Nanobody substitutions against a Trametes cubensis cyanovirin-N domain-containing protein

The target is a cyanovirin-N domain-containing protein from Trametes cubensis, possibly a single domain of it: MALVISLRVTASPGNAATCYHASKCSYCETVLSMGSASQWFCGNGYWQRSASFPWGYGHITLDGSFNAELDCVTAFTAIIEQCYGNQDGGINTYSDNGHNARLDVNFCNCE

The starting nanobody, numbered sequentially rather than by an antibody scheme: DVQLQASGGGSVQAGGSLRLSCVASQNIDSFVFMGWYRQVPGSQRERVALILGGYLIYAGSVEGRFTISRDNAKNSIYLQMNNLKPEDSAVYYCRALGEKSYWGQGTQVTVSS

A model of the two together, with the target as the first chain:
Amino acid sequence: MALVISLRVTASPGNAATCYHASKCSYCETVLSMGSASQWFCGNGYWQRSASFPWGYGHITLDGSFNAELDCVTAFTAIIEQCYGNQDGGINTYSDNGHNARLDVNFCNCE
Amino acid sequence: DVQLQASGGGSVQAGGSLRLSCVASQNIDSFVFMGWYRQVPGSQRERVALILGGYLIYAGSVEGRFTISRDNAKNSIYLQMNNLKPEDSAVYYCRALGEKSYWGQGTQVTVSS
Repeated sequence: MALVISLRVTASPGNAATCYHASKCSYCETVLSMGSASQWFCGNGYWQRSASFPWGYGHITLDGSFNAELDCVTAFTAIIEQCYGNQDGGINTYSDNGHNARLDVNFCNCE
Repeated sequence: DVQLQASGGGSVQAGGSLRLSCVASQNIDSFVFMGWYRQVPGSQRERVALILGGYLIYAGSVEGRFTISRDNAKNSIYLQMNNLKPEDSAVYYCRALGEKSYWGQGTQVTVSS
């Protein structure tokens, strides 16, 4: 017996990020650098499995996987869209068709 | 200082089409992304469509009906809106994200049944 769940009714994938609550650090990537990071990370297929990479002052950490490259870009872009300029990074959680992902993007090096 | 000039709104019957335009006062290659948002009174602005590099991102409610595009030579983005529904009625805003977020003035879209 299959349980039919409509994701269109209950969720808007990639719509909301949870921004860090930490204040700005002195050593942060530019917004244009972070835009390039999203294209580099997702465009090179790193959305397919857990990964962790430095990116200049920042850091990209994925736990899990996305269903498609565009879902990776959407989630990464939402973090930039919602968090850059006010917070030093953010997290986007994703669940679609058996794929679960937690994408953590830090724009800055506070350490 | 970046200026964004949005245009192309209007009134249309359900099933009709409109094309929105947004012209930036500087080269749009300098932005991380540009896109369209919409807002009905009493609600938050919602993302409709974004263009980031070579990627096009749409809200699920408009996918297949709306198309975002850009023309770098004219420093412009467009939103082609087909098969319009009353639920698409809103004020539409264009946005560019550079060193900060820039917003155009809204343009009203009204879809009657």

All structures and binding effects here are computed, not measured.

Design 1. K100->R in CDR3 leaves predicted binding essentially unchanged. Neither lysine nor arginine keeps a steady contact with the target, so exchanging one positive side chain for another probably has little to act on. K100 stays.

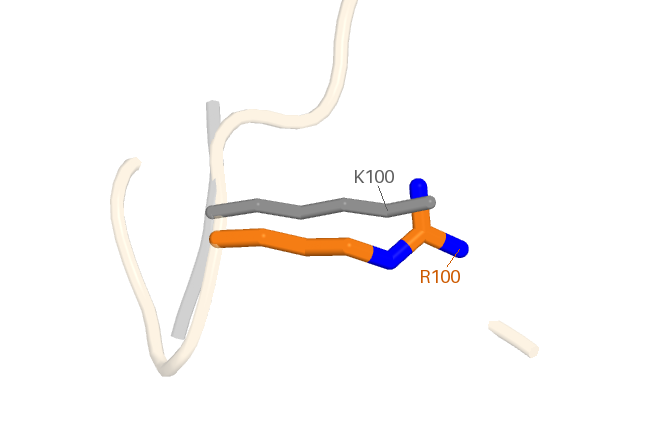
K100->R, with no target residue near enough to draw; close-ups show the old side chain in gray, the new in orange and any target residues in blue. These views use one predicted model apiece and draw its polar contacts as dashes; only those that persist from model to model count as bonds in the text.

Design 2. With I57->D in CDR2, predicted affinity is much lower. The isoleucine rests against T74 and T77 on a target helix, whereas the aspartate variant cannot be placed on the target with confidence. A short, charged side chain is likely a poor partner for the threonine methyl groups and costly to shield from water. I57 is kept.

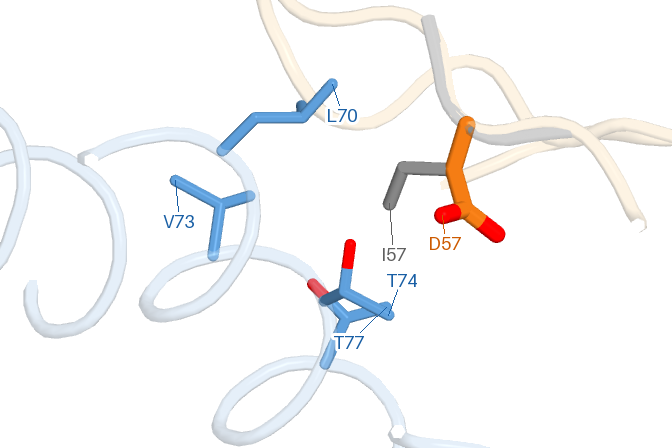
I57->D laid onto the earlier design's pose, with target L70, V73, T74 and T77.

Design 3. V32->A in CDR1 is predicted to be beneficial. Valine contacts the target's V31 and L32, while alanine reaches only V31, and the binder's F33 also loses its contact with target T77. The gain therefore does not come from added packing here; perhaps a smaller side chain lets the loop settle more comfortably against the helix. This becomes the best design so far.

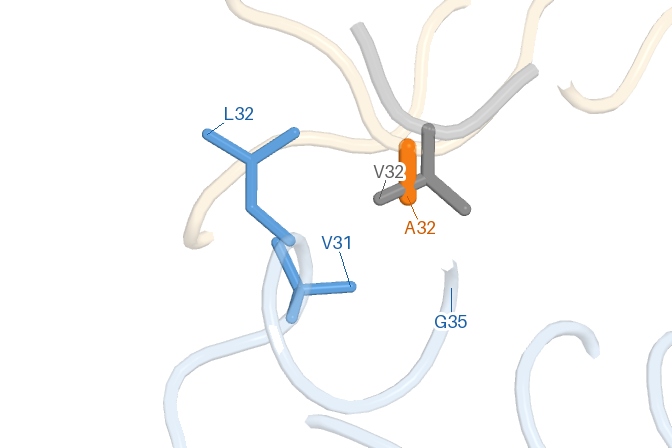
V32->A beside target V31, L32 and G35.

Design 4. E99->D in CDR3 comes out behind in the prediction. Glutamate grazes the target's T30, V31 and Y84, and aspartate, one methylene shorter, holds no steady contact. Since the charge is the same, reach may be what matters. E99 stays.

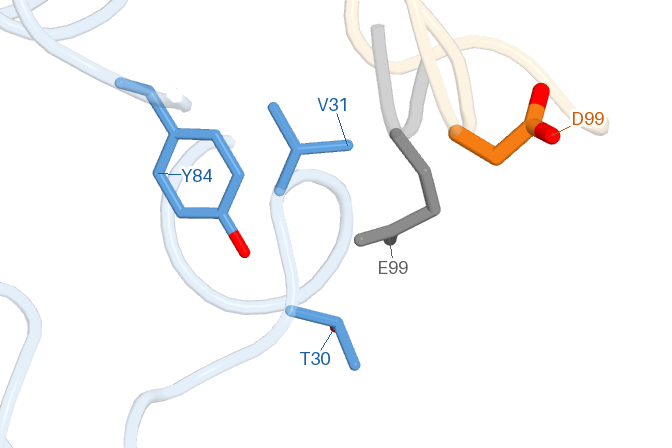
E99->D with target T30, V31 and Y84.

Design 5. L56->P in CDR2 is computed to be strongly unfavorable. Both residues only brush target L70, but across the interface the binder's L97 loses its contact with target I80. Proline restricts the backbone and removes an amide hydrogen, which could disturb how this version of the nanobody sits. The substitution is not carried forward from this design.

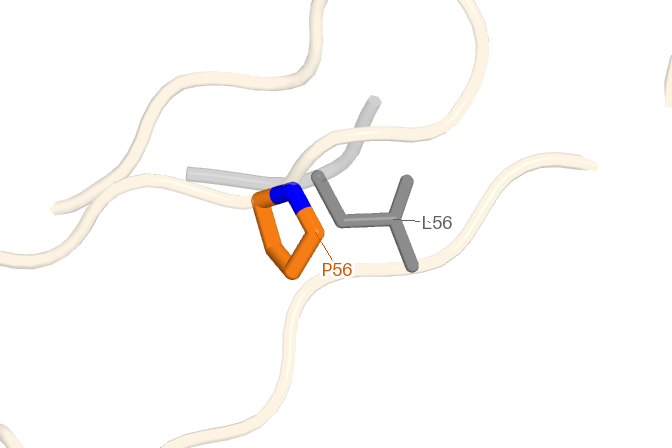
L56->P, with no target residue close enough to be shown.

Design 6. G54->N in CDR2 is predicted to be neutral. Asparagine, like glycine, makes only glancing contact with target Q39, and binder L97 slips away from target I80 at no clear overall cost. The position appears to have room for a small polar side chain without benefiting from it. The best design so far still carries only V32->A.

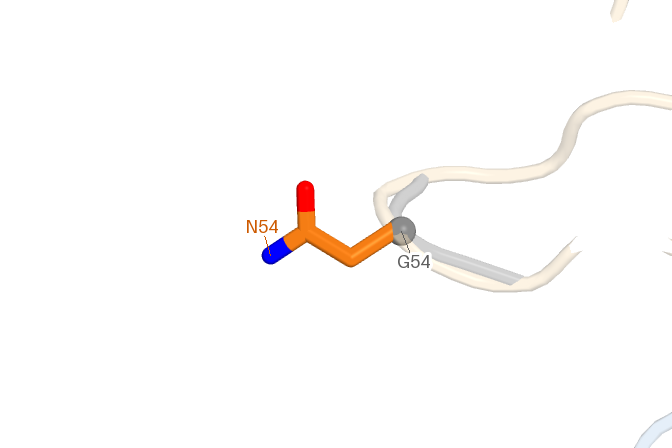
G54->N, with no target residue within drawing range.

Design 7. For E99->G, predicted binding is reduced. Glycine remains marginally in touch with the target's V31 and Y84 but no longer with T30. Together with the aspartate result, this suggests that the full length of glutamate is useful at this edge of the interface, though glycine may also loosen CDR3. E99 is retained.

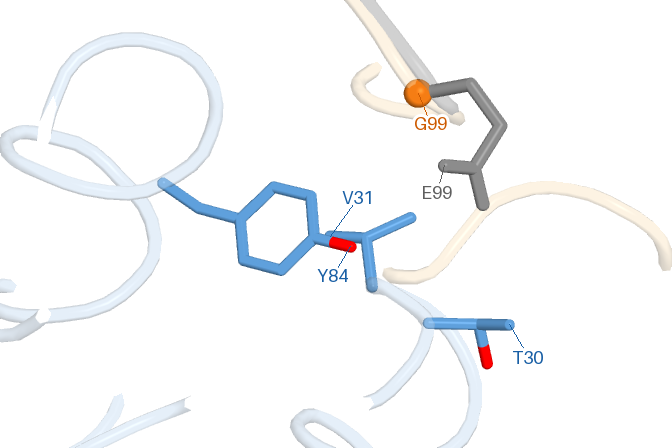
E99->G alongside target T30, V31 and Y84.

Design 8. F33->W in CDR1 is predicted to be deleterious. Phenylalanine lies against target E81, and the larger indole adds T77 and I80. However, the whole pose shifts: binder A32 loses target V31, binder L52 loses target T77, and binder Y55 loses target Q39. The bigger ring seems to win its contacts at its neighbors' expense, so F33 stays.

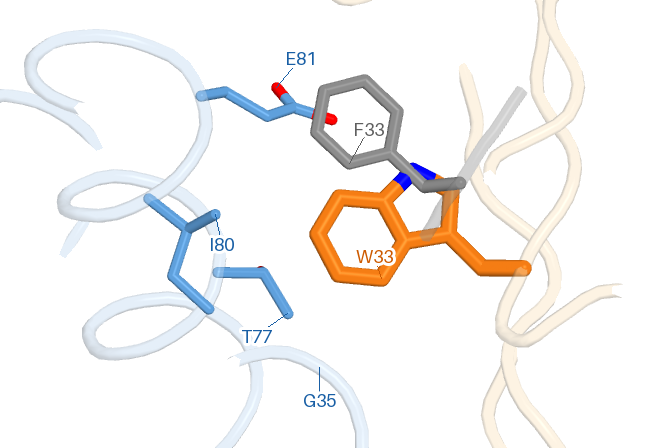
F33->W among target G35, T77, I80 and E81.

Design 9. With G54->K, predicted binding is improved. Lysine only skims target Q39, just as glycine does, so the contacts do not explain the gain. A positive charge might suit a target face that carries E69 and E81, but lysine forms no salt bridge in the model. The best design so far is now V32->A + G54->K.

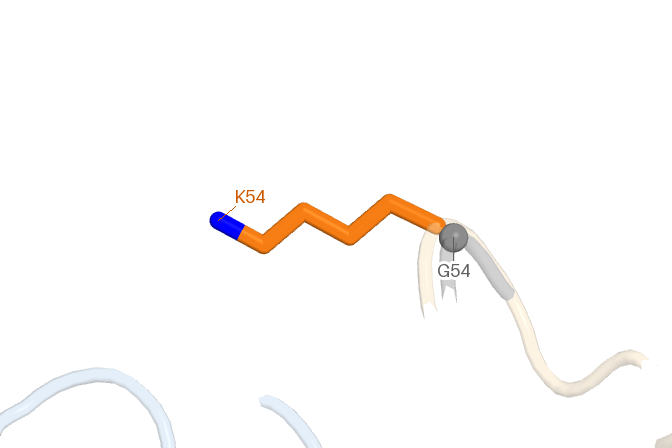
G54->K, with no target residue near enough to appear.

Design 10. Y55->Q in CDR2 falls far behind in the prediction. Tyrosine lies against the target's Q39, E69 and V73 and hydrogen-bonds to E69. Glutamine keeps a hydrogen bond to E69 and the V73 contact but gives up the rest. Binder R47 also loses its hydrogen bond to target N15, and binder L52 and I57 both come away from target T77. The hydrogen bond alone is apparently not enough, and the broad ring probably helps seat CDR2. Y55 is kept.

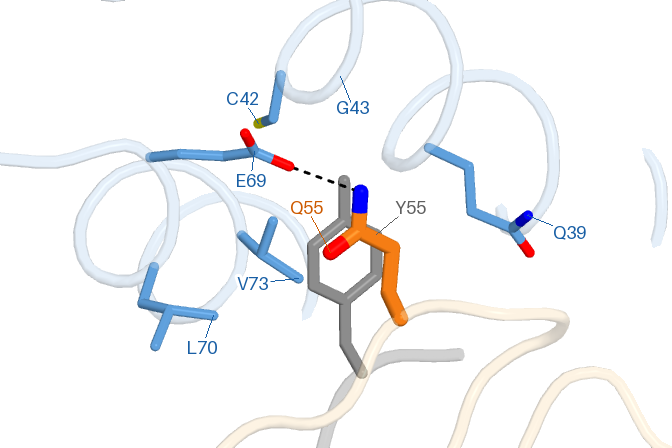
Y55->Q with target Q39, C42, G43, E69, L70 and V73.

Design 11. Predicted affinity is lower with K54->L. Leucine has the same faint contact with target Q39 as lysine, so again the contacts offer no explanation. As lysine outperforms both glycine and leucine, and asparagine adds nothing, its charge or its long, flexible chain looks more relevant than bulk alone. K54 remains.

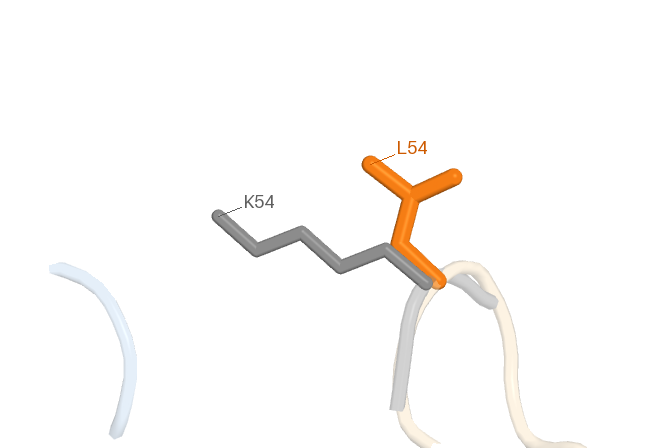
K54->L, with no target residue close enough to draw.

Design 12. L50->N in CDR2 is predicted to be strongly deleterious. Leucine makes only light contact with the target's T77 and E81, and asparagine keeps just the E81 contact. That is a small difference for so large an effect. Leucine may support the surrounding binder side chains or keep water away from the polar contacts at E81, jobs a small amide would do poorly. L50 stays.

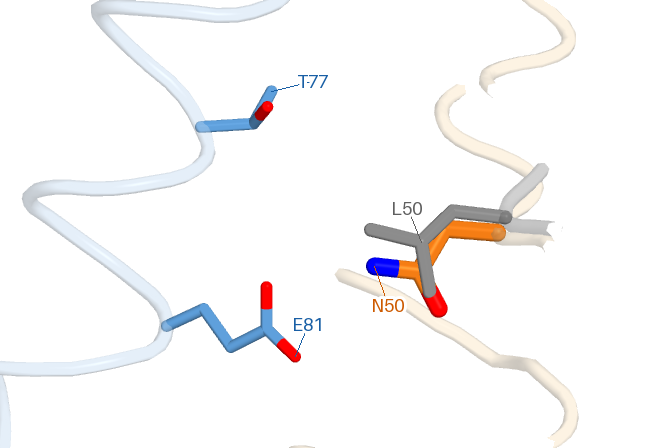
L50->N next to target T77 and E81.

Design 13. R95->N in CDR3 is computed to be unfavorable. Arginine forms a salt bridge with target E81 and a hydrogen bond to its backbone, while the shorter, uncharged asparagine hardly reaches it. Binder F33 picks up target I80, but binder R47 loses its hydrogen bond to target N15, and binder L52 and I57 lose target T77. The arginine likely helps hold the wider interface in register, and it is retained.

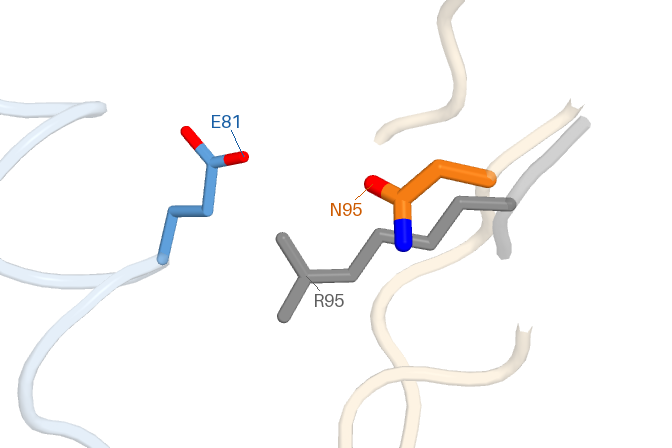
R95->N facing target E81.

Design 14. L97->I in CDR3 leaves predicted affinity about the same. Leucine nestles against the target's V31 and I80, whereas isoleucine, branched closer to the backbone, merely grazes V31. Binder F33 takes up contact with target I80, which may offset the loss. The substitution is not adopted.

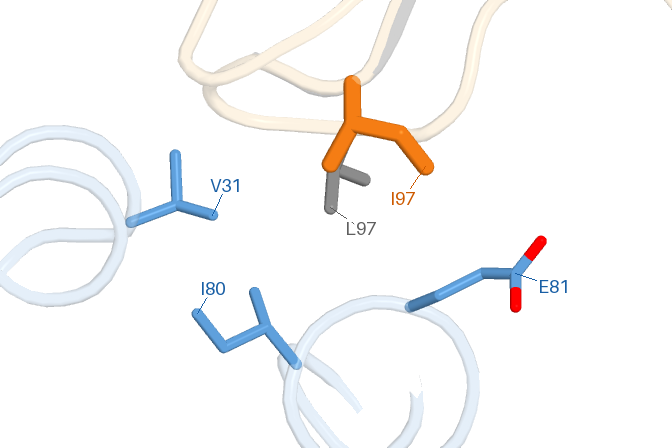
L97->I with target V31, I80 and E81.

Design 15. L97->F comes out ahead in the prediction. Phenylalanine trades leucine's contacts with target V31 and I80 for one with E81, and binder L52 loses target T77. The ring may cover the aliphatic stem of E81 and shelter its salt bridges, though the contacts alone do not establish that. The best design so far becomes V32->A + G54->K + L97->F.

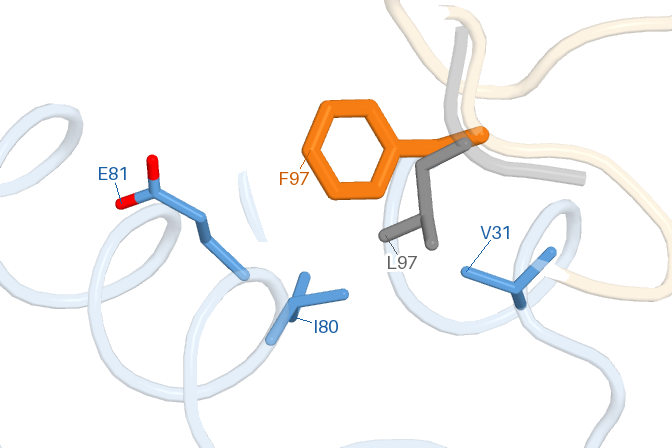
L97->F near target V31, I80 and E81.

Design 16. L56->P, now made alongside K54 and F97, is computed to be favorable. Proline, like leucine, still only brushes target L70, but binder L52 gains a contact with target G35, suggesting a subtle repositioning of CDR2. This reverses the outcome of design 5, so the effect seems to depend on the background. K54, F97 or both could be responsible, as neither is tested separately with proline. The substitution is kept.

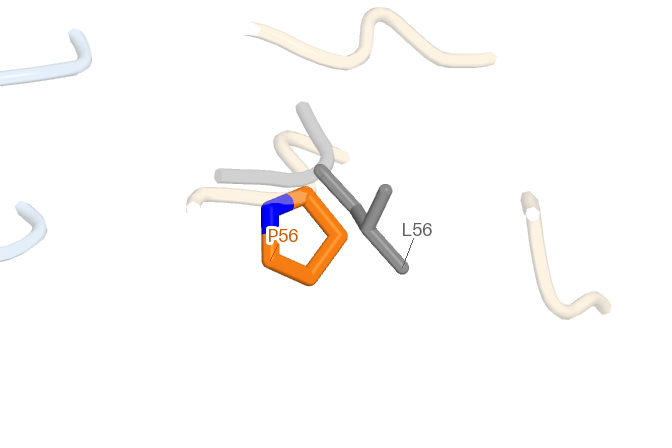
L56->P, with no target residue lying close enough to draw.

The best design overall is V32->A + G54->K + L56->P + L97->F. Its predicted binding is greatly improved over the starting nanobody, and its interface is modelled with confidence.

The final sequence: DVQLQASGGGSVQAGGSLRLSCVASQNIDSFAFMGWYRQVPGSQRERVALILGKYPIYAGSVEGRFTISRDNAKNSIYLQMNNLKPEDSAVYYCRAFGEKSYWGQGTQVTVSS

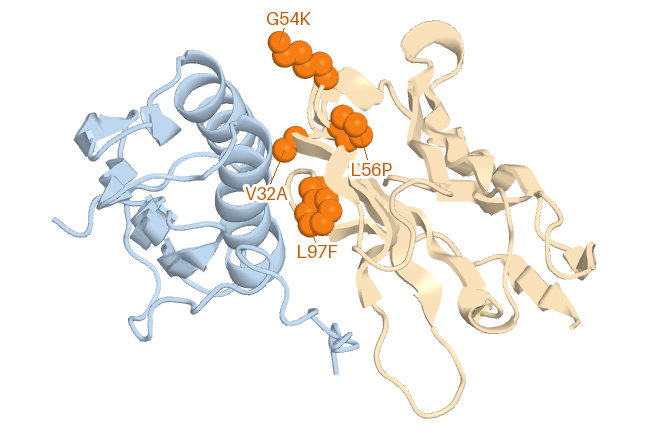
The final complex, with the target in pale blue, the binder in pale orange and side chains that differ from the start as orange spheres.

The predictions favor a binder that surrounds target E81 with positive and aromatic side chains. In the final model, binder R47 forms a salt bridge with it, Y37 hydrogen-bonds to it, and F33 and F97 lie against it. Arginine is preferred to asparagine at binder position 95, although its earlier bonds to E81 are not evident in that model. Binder framework residues Y37, Q44, R45 and W103 also meet the target's I5 to R8 stretch, but these are untested.

Along the target's helices, the predictions favor an aromatic Y55 spanning Q39, E69, L70 and V73, and a hydrophobic I57 against V73, T74 and T77, with binder L52 and L50 nearby. Toward the edges, they prefer a small alanine at binder position 32, lysine at 54 and the full-length glutamate at 99. Proline at 56 is favored only in the background containing K54 and F97.

The changes they disfavor are polar or charged replacements for the binder's L50, Y55 and I57, shortening R95 or E99, leucine in place of K54, and enlarging F33 to tryptophan, where extra local contacts come with a shifted pose and lower predicted affinity.